# Fitting an antibody Fv to a Fictibacillus L,D-TPase domain

How do you grip a surface where small hydrophobic patches lie among charged side chains and exposed backbone? Polar groups that lose their water need new partners, while the nonpolar patches need close packing. That is the problem posed by this site on an L,D-TPase catalytic domain-containing protein from Fictibacillus. None of these binders has been made or tested, so structures and binding effects alike are predictions.

Target sequence: MPAVIGKNGISPAKKEGDGKSPAGIYDIGRSFGTVKKPSGITLKYTKTDQYDYWVDDVTSKDYNKWIVYKGDPNKRWKSFERMQLEPLYHYGAVIEYNMDPIVKGDGSAIFFHVWRASDKPTAGCTATSKENVLQLLRWMDPSKKPVFIQGTEKQMKEMY

Starting Fv: VH: EVQLVQSGAEVKKPGESLKISCKGSGYTKTNYAIGWVRQMPGKGLEWMGMILPALSLTRYSPSFQGQVTISADKSITTAYLQWSSLKASDTAMYYCARMKWNNGFNRFYPWGQGTLVTVSS VL: DIVMTQTPLSSPVTLGQPASISCRSSQSLLIENIVNDLSWLQQRPGQPPRLLIYKASNRASGVPDRFSGSGAGTDFTLKISRVEAEDVGVYYCMQGLKPPFTFGGGTKVEIK

Structure prediction before any mutation:
Amino acid sequence: MPAVIGKNGISPAKKEGDGKSPAGIYDIGRSFGTVKKPSGITLKYTKTDQYDYWVDDVTSKDYNKWIVYKGDPNKRWKSFERMQLEPLYHYGAVIEYNMDPIVKGDGSAIFFHVWRASDKPTAGCTATSKENVLQLLRWMDPSKKPVFIQGTEKQMKEMY
Amino acid sequence: EVQLVQSGAEVKKPGESLKISCKGSGYTKTNYAIGWVRQMPGKGLEWMGMILPALSLTRYSPSFQGQVTISADKSITTAYLQWSSLKASDTAMYYCARMKWNNGFNRFYPWGQGTLVTVSS
Amino acid sequence: DIVMTQTPLSSPVTLGQPASISCRSSQSLLIENIVNDLSWLQQRPGQPPRLLIYKASNRASGVPDRFSGSGAGTDFTLKISRVEAEDVGVYYCMQGLKPPFTFGGGTKVEIK
């Protein structure tokens, strides 16, 4: 299935804001969407609302975390993602990049999600059509321990 | 707490087989490798190889290729180091270590407590 | 294979005095001109190795601030600002850039 990645390619050593997608093998975290959980999804699924944020502020203790917050996010963080976002976050899942441990500045908010268009790269996420994201979410079985693999063959041979 | 617990010390004769284990606990994620490290008596550390259990992917140091077998169980929580025919020169302390790629570096943490293997006639 | 060369082989120090350990790699450990994949390990007598420093200069959790790492590319240094009795042991540098992952030969730190 066709997909788009970060505009500056795939990197084994990415930084916040570099426009690159991370090379490596990653666990899949929670799934999410702006709508009620579709049938056939067995991953943990969060229906997002206006209070769901992912923080990409490198100066914050909340960096690279999903935060539920009912106050003014602009007074709390210098930068963040609203998780209730169309079309990009209509369906998605967290790629657990830079989360164990979290290293400030190494990059944040790496998901697979719905693309803006088939010819529009991301800032670091991996994206495909709405239909393909839904199909992948339905395919993923947590009991089979699915992983997300991204990188060139050369990168993967040198890293692993 | 993240831990690697290794099987107990072994005393063997040359020519015998042996399989030692390294069991991980305190983490549920699958995107890590388990590496094996040899320390001969009074000597430094030597990386022997690794397994990435999620992909059943093994990698050996050239010095150990064909000398040992690294494997993991289907639950992916336990890795093994195995000899089909031990030699006296295999007498050493053997450590496992969890290896996790964390954006630009391989983090080697935690380490197991070690398994002393003694091979003598 | 990336060869890791440590000096000195032995570092006897007076309690409370500094120690400095050098590590040189045969190839640059720098990934994309940003990150050095160099770790420092401590092995106290009779114990397994313990991660002290990763990424050349980052202290692992629970490591006292008297330990510091520096360097880049091919040349790296571990410093202990004031050696304590518990610091006795062998210190290894290790590259995590490419398999086979390799160690320096070790530096024994001891109280004289």
């Amino acid at each position: 299935m066709p997909a788009v990645i970060g505009k500056n390619g795939i990197s084994p050593a990415k930084k916040e804001g570099d426009g690159k997608s991370p090379a490596g093998i990653y666990d899949i975290g929670r799934s999410f969407g702006t709508v009620k959980k579709p049938s056939g999804i067995t991953l943990k699924y969060t229906k997002t609302d206006q209070y769901d944020y992912w923080v990409d502020d490198v100066t914050s203790k909340d960096y690279n975390k999903w935060i539920v917050y009912k106050g003014d996010p602009n007074k709390r963080w210098k930068s963040f993602e609203r998780m209730q976002l169309e079309p990009l976050y209509h369906y998605g899942a967290v790629i657990e990049y830079n989360m164990d441990p979290i290293v400030k500045g190494d990059g944040s908010a790496i998901f697979f999600h719905v693309w803006r268009a088939s010819d529009k790269p991301t800032a670091g996420c991996t994206a495909t059509s709405k239909e393909n994201v839904l199909q992948l979410l339905r395919w993923m079985d947590p009991s089979k321990k699915p992983v997300f693999i991204q990188g060139t063959e050369k990168q993967m041979k040198e890293m692993y | 707490e993240v831990q690697l617990v290794q099987s107990g010390a072994e005393v063997k004769k040359p020519g015998e087989s042996l399989k030692i284990s390294c069991k991980g606990s305190g983490y549920t994620k699958t995107n890590y490798a388990i590496g094996w490290v040899r320390q001969m008596p009074g000597k430094g550390l030597e990386w022997m190889g690794m397994i990435l259990p999620a992909l059943s992917l093994t990698r050996y140091s050239p010095s150990f290729q064909g000398q040992v077998t690294i494997s993991a169980d289907k639950s992916i929580t336990t890795a093994y180091l195995q000899w089909s025919s031990l030699k006296a020169s295999d007498t050493a302390m053997y450590y496992c270590a969890r290896m996790k790629w964390n954006n630009g570096f391989n983090r080697f943490y935690p380490w197991g407590q070690g398994t002393l293997v003694t091979v003598s006639s | 294979d990336i060869v890791m060369t440590q000096t000195p082989l032995s570092s006897p120090v007076t309690l409370g005095q500094p120690a400095s350990i050098s590590c040189r790699s045969s190839q640059s450990l720098l990934i994309e001109n940003i990150v050095n994949d160099l770790s420092w390990l401590q092995q106290r007598p009779g114990q397994p190795p313990r991660l002290l420093i990763y990424k050349a200069s980052n202290r692992a959790s629970g490591v006292p601030d008297r330990f510091s790492g520096s360097g880049a590319g091919t040349d790296f240094t571990l410093k202990i600002s004031r050696v304590e009795a518990e610091d006795v042991g062998v210190y290894y540098c290790m590259q995590g850039l490419k398999p086979p992952f390799t160690f320096g030969g070790g530096t024994k730190v001891e109280i004289k």

Numbering runs sequentially along each chain, without an antibody numbering scheme. Each design makes one replacement in the running best, initially the starting Fv, and is compared with it.

## The heavy-chain loops and CDR-L1

The first design models glycine in place of heavy-chain Arg107, and it appears to impair binding. This CDR-H3 arginine only grazes target Pro101, yet the variant has no reliable pose. So slight a contact explains little; glycine's flexibility may loosen the loop.

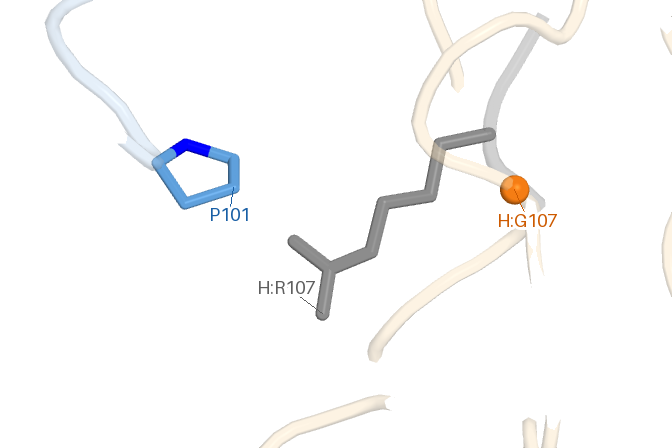
Glycine (orange) in place of heavy-chain Arg107 (gray), with target Pro101 (blue). Only one of the repeated predictions is pictured each time, with dashes for its possible hydrogen bonds; the text follows the consensus of the predictions, so the two can differ.

For this binder, glutamine in place of heavy-chain Arg59 is predicted to hinder binding. From CDR-H2, arginine hydrogen-bonds to the backbone of target Lys157 and Tyr160. The variant cannot be placed confidently, perhaps because the shorter, neutral glutamine serves those backbone groups poorly.

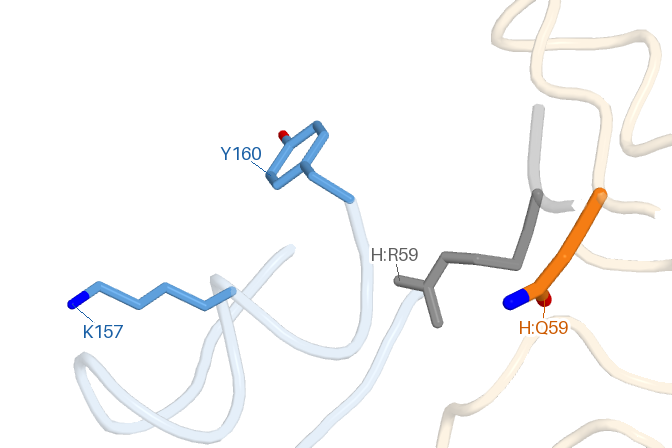
Glutamine in place of heavy-chain Arg59, with target Lys157 and Tyr160.

Predicted engagement of the target wanes with isoleucine in place of heavy-chain Gly104. This CDR-H3 glycine makes a backbone-to-backbone hydrogen bond with target Pro12. Isoleucine gives no dependable pose, and its branched side chain may obstruct that close approach.

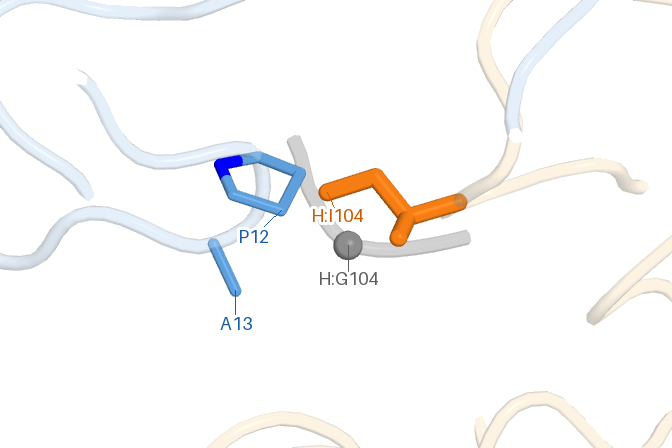
Isoleucine in place of heavy-chain Gly104, overlaid on the earlier pose, with target Pro12 and Ala13.

Serine in place of heavy-chain Asn103 renders the modeled binder less sticky. In CDR-H3, asparagine rests against target Ala13, Lys14 and Tyr97, hydrogen-bonding to Tyr97 and the Lys14 backbone. Serine leaves the pose uncertain, and its hydroxyl probably cannot reproduce the amide's bonding geometry.

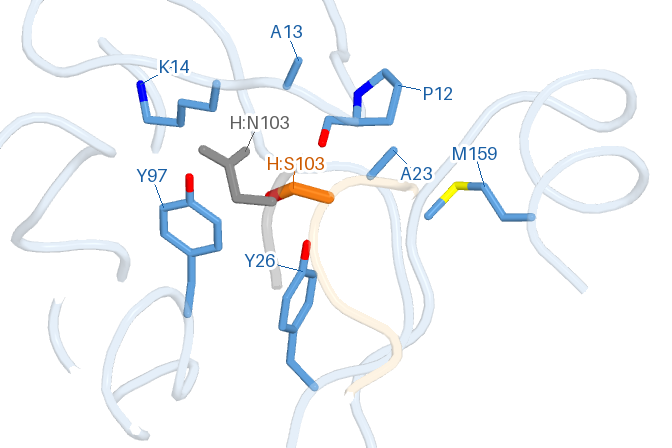
Serine in place of heavy-chain Asn103, with target residues including Ala13, Lys14 and Tyr97.

Modeled next is tryptophan in place of light-chain Glu32, which appears to weaken binding. This CDR-L1 glutamate lies against target Ser11 and Pro12, hydrogen-bonds to Ser11 and forms a salt bridge with target Lys20. No trustworthy pose emerges for tryptophan, whose large, uncharged ring may fit this polar spot badly.

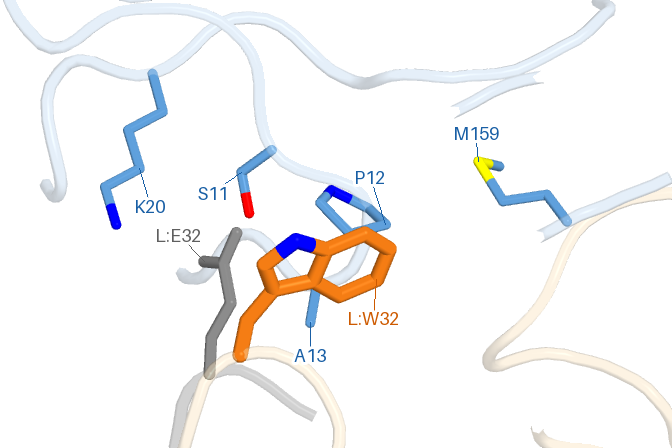
Tryptophan in place of light-chain Glu32, overlaid on the earlier pose, with target residues including Ser11, Pro12 and Lys20.

Isoleucine in place of heavy-chain Asn103 is expected to hinder binding. Its side chain cannot supply asparagine's hydrogen bonds to target Lys14 and Tyr97, which may be why it yields no convincing pose. The starting Fv remains the running best.

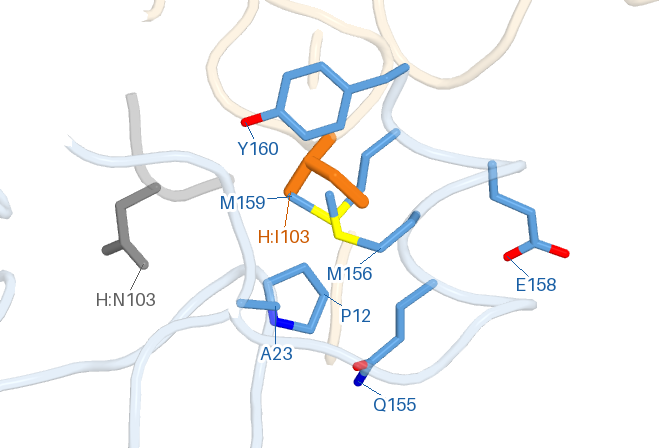
Isoleucine in place of heavy-chain Asn103, overlaid on the earlier pose, with target residues including Pro12, Ala23 and Met159.

## CDR-H2 and CDR-H3

Computed engagement intensifies with valine in place of heavy-chain Ala54. In CDR-H2, alanine scarcely reaches target Val147, whereas valine packs against it. The added hydrophobic contact plausibly outweighs the loss of packing between heavy-chain Asn31 and target Asp27. This design becomes the running best.

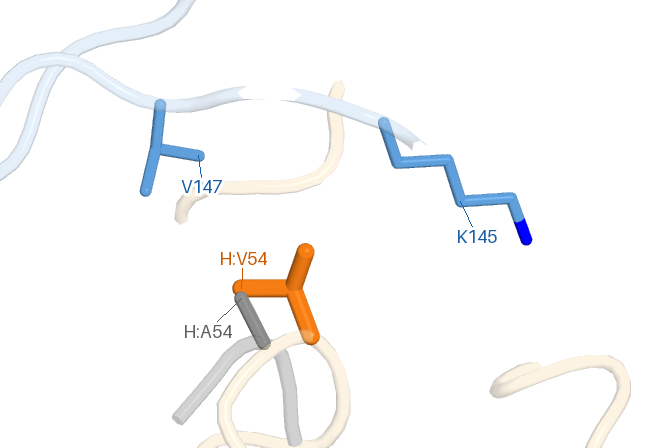
Valine in place of heavy-chain Ala54, with target Lys145 and Val147.

Tryptophan in place of heavy-chain Asn106 makes the binder stickier in the prediction. The CDR-H3 asparagine has no lasting target contact, while tryptophan hydrogen-bonds to the backbone of target Met159 and lies against Tyr160. The benefit could come from these contacts or from how the loop behaves without asparagine. The replacement is carried forward.

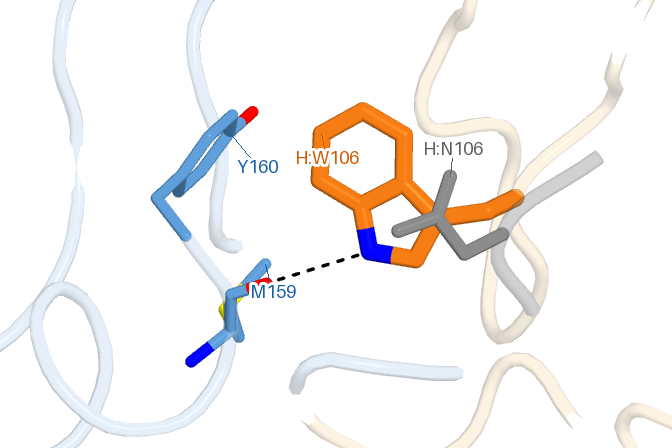
Tryptophan in place of heavy-chain Asn106, with target Met159 and Tyr160.

Here the model has tyrosine in place of heavy-chain Arg107, and binding appears essentially unaffected. Arginine now packs against target Pro101, while tyrosine makes no consistent contact, suggesting that this packing is dispensable. The running best keeps arginine.

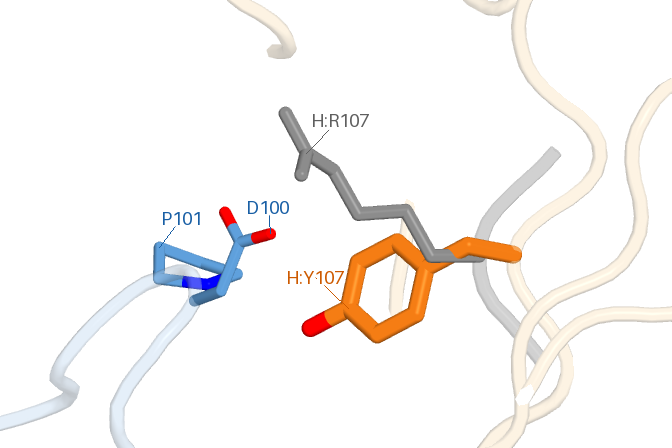
Tyrosine in place of heavy-chain Arg107, with target Asp100 and Pro101.

For this binder, leucine in place of heavy-chain Trp101 is predicted to be binding-neutral. Packing at this CDR-H3 position shifts from target Pro12 and Met159 to Met159 and Tyr160. Heavy-chain Arg59 loses its hydrogen bond to target Lys157, and light-chain Glu32 its salt bridge to target Lys20. A smaller hydrophobe apparently suffices, though tryptophan stays.

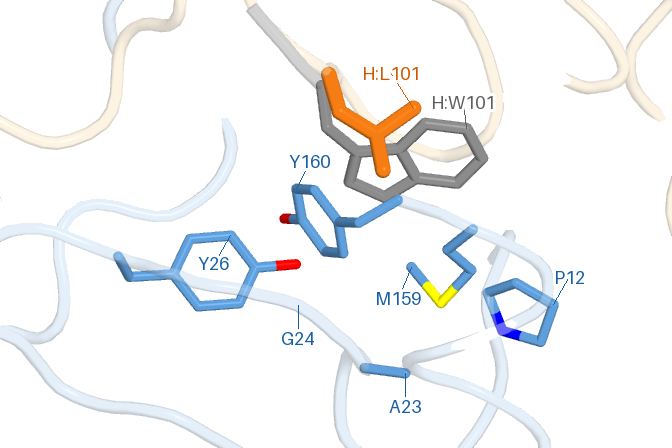
Leucine in place of heavy-chain Trp101, with target residues including Pro12, Met159 and Tyr160.

Modeled engagement falls sharply with tryptophan in place of heavy-chain Asn103. In the running best, asparagine hydrogen-bonds to target Tyr97, Asp106 and the Lys14 backbone. Tryptophan presses against target Tyr26, Tyr97, Asn98 and Asp106 without those bonds, so packing seems a poor substitute for matched polar groups.

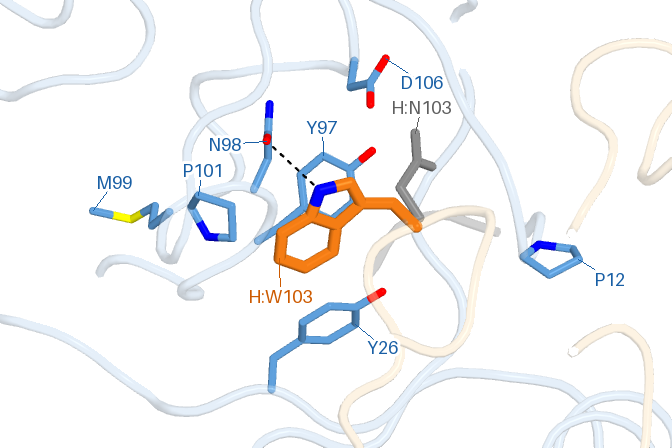
Tryptophan in place of heavy-chain Asn103, with target residues including Tyr26, Tyr97, Asn98 and Asp106.

Asparagine in place of heavy-chain Arg107 leaves the computed binder about as sticky as before and is not kept. Contact with target Pro101 disappears, as does the backbone bond between heavy-chain Gly104 and target Pro12. With tyrosine also tolerated, glycine's penalty may reflect flexibility, although it arises in a different background.

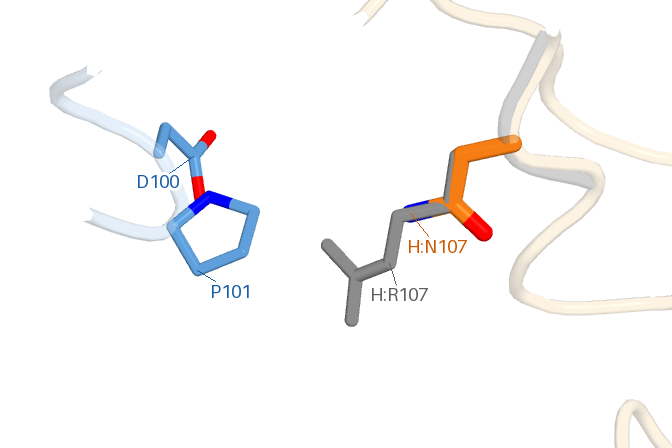
Asparagine in place of heavy-chain Arg107, with target Asp100 and Pro101.

This design models glutamate in place of heavy-chain Asn103, and it appears to impair binding severely. Glutamate touches target Tyr97, Asn98 and Asp106 but loses asparagine's hydrogen bonds. It also brings a negative charge close to target Asp106, probably adding repulsion.

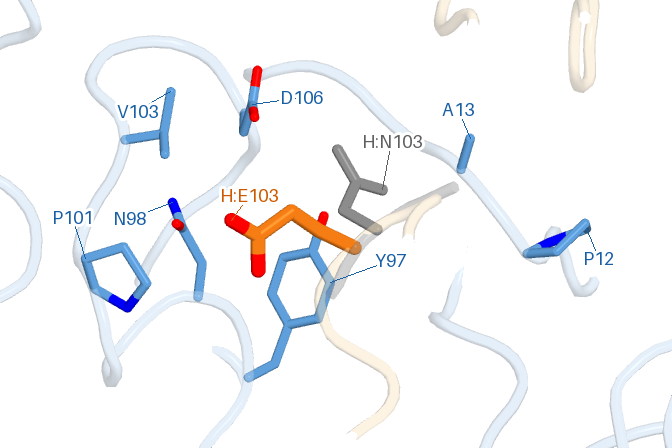
Glutamate in place of heavy-chain Asn103, with target residues including Tyr97, Asn98 and Asp106.

Proline in place of heavy-chain Trp106 is roughly neutral for predicted binding. Proline gives up tryptophan's contacts with target Met159 and Tyr160, while heavy-chain Trp101 gains a hydrogen bond to the target's Met159 backbone and stops packing against Pro12. That shift may compensate, or either ring may suit the loop better than asparagine. The running best retains tryptophan.

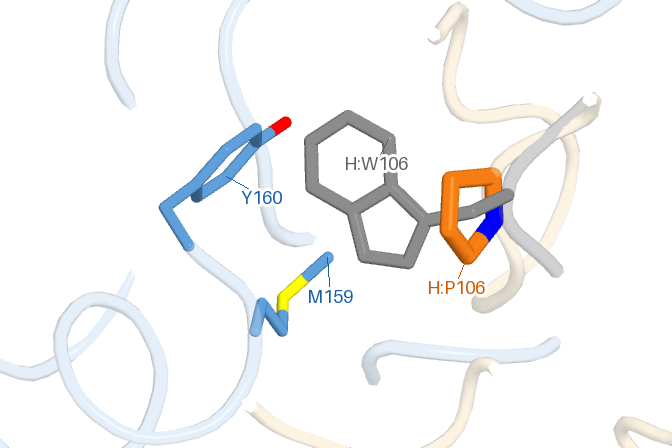
Proline in place of heavy-chain Trp106, with target Met159 and Tyr160.

## CDR-H1 and the CDR3 loops

Predicted engagement strengthens with alanine in place of heavy-chain Asn31. Alanine keeps this CDR-H1 position's packing against target Ile25, Tyr26 and Asp27 and its backbone hydrogen bond to Asp27, but loses the bond to the Ile25 backbone. Heavy-chain Val54 also gains contact with target Lys145. Perhaps the amide costs more to bury than its bond repays. This design becomes the running best.

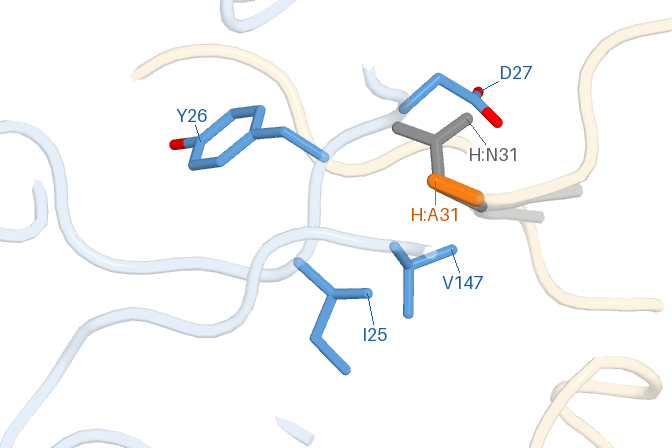
Alanine in place of heavy-chain Asn31, with target Ile25, Tyr26, Asp27 and Val147.

Tyrosine in place of light-chain Pro99 renders the modeled binder no more or less sticky. In CDR-L3, proline only brushes target Glu158, Met159 and Tyr160; tyrosine packs against the latter pair and hydrogen-bonds to the Met159 backbone. However, heavy-chain Trp106 loses its own bond to that backbone. At target Lys145, heavy-chain Val54 packing gives way to a backbone bond from heavy-chain Ser75. These trades seem to cancel, and proline stays.

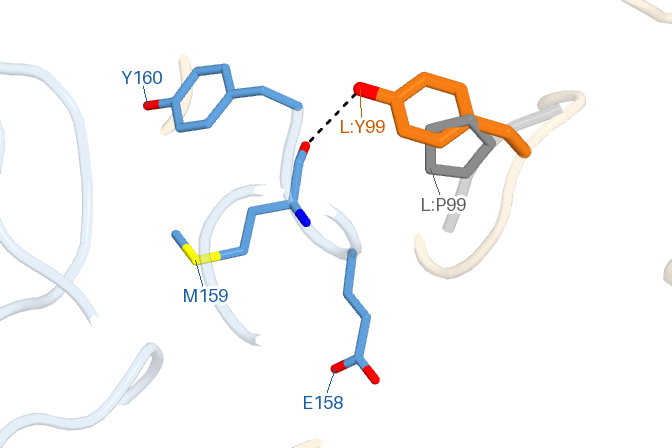
Tyrosine in place of light-chain Pro99, with target Glu158, Met159 and Tyr160.

With tyrosine in place of heavy-chain Asn103, modeled binding appears impaired. The ring touches target Tyr97 and Asp106 but loses asparagine's packing against target Ala13 and Lys14, along with its hydrogen bonds. A hydroxyl on a long ring apparently cannot stand in for the compact amide, and the running best is unchanged.

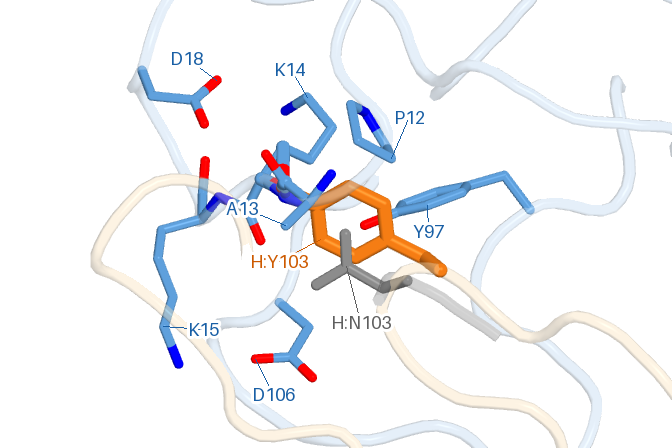
Tyrosine in place of heavy-chain Asn103, with target residues including Ala13, Lys14, Tyr97 and Asp106.

## The interface as a whole

The best design overall carries three heavy-chain replacements: alanine in place of Asn31, valine in place of Ala54 and tryptophan in place of Asn106. It is predicted to bind far better than the start, with a confidently modeled interface.

Final Fv: VH: EVQLVQSGAEVKKPGESLKISCKGSGYTKTAYAIGWVRQMPGKGLEWMGMILPVLSLTRYSPSFQGQVTISADKSITTAYLQWSSLKASDTAMYYCARMKWNNGFWRFYPWGQGTLVTVSS VL: DIVMTQTPLSSPVTLGQPASISCRSSQSLLIENIVNDLSWLQQRPGQPPRLLIYKASNRASGVPDRFSGSGAGTDFTLKISRVEAEDVGVYYCMQGLKPPFTFGGGTKVEIK

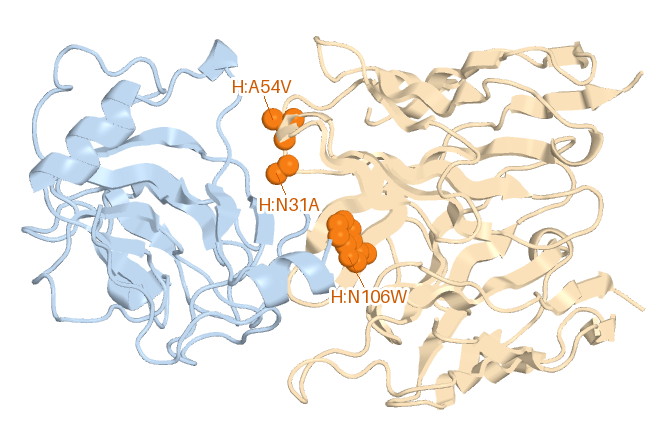
The final complex, with the target pale blue, the binder pale orange and side chains that differ from the start as orange spheres.

The predictions most clearly favor asparagine at heavy-chain position 103, where its neutral amide links target Tyr97 and the Lys14 backbone. Smaller, aliphatic, aromatic and acidic alternatives all fare worse, especially tryptophan and glutamate. On the evidence of one alternative each, they also favor compact heavy-chain Gly104, long, hydrogen-donating heavy-chain Arg59 and polar light-chain Glu32.

Around these, the models prefer a small residue at heavy-chain position 31 and a modest hydrophobe at heavy-chain position 54. Near target Met159 and Tyr160 there is more freedom: heavy-chain position 101 accepts tryptophan or leucine, and heavy-chain position 106 tryptophan or proline. The predictions argue against glycine at heavy-chain position 107, against bulk at heavy-chain position 104 or light-chain position 32, and above all against trading the hydrogen bonds of heavy-chain Asn103 for packing.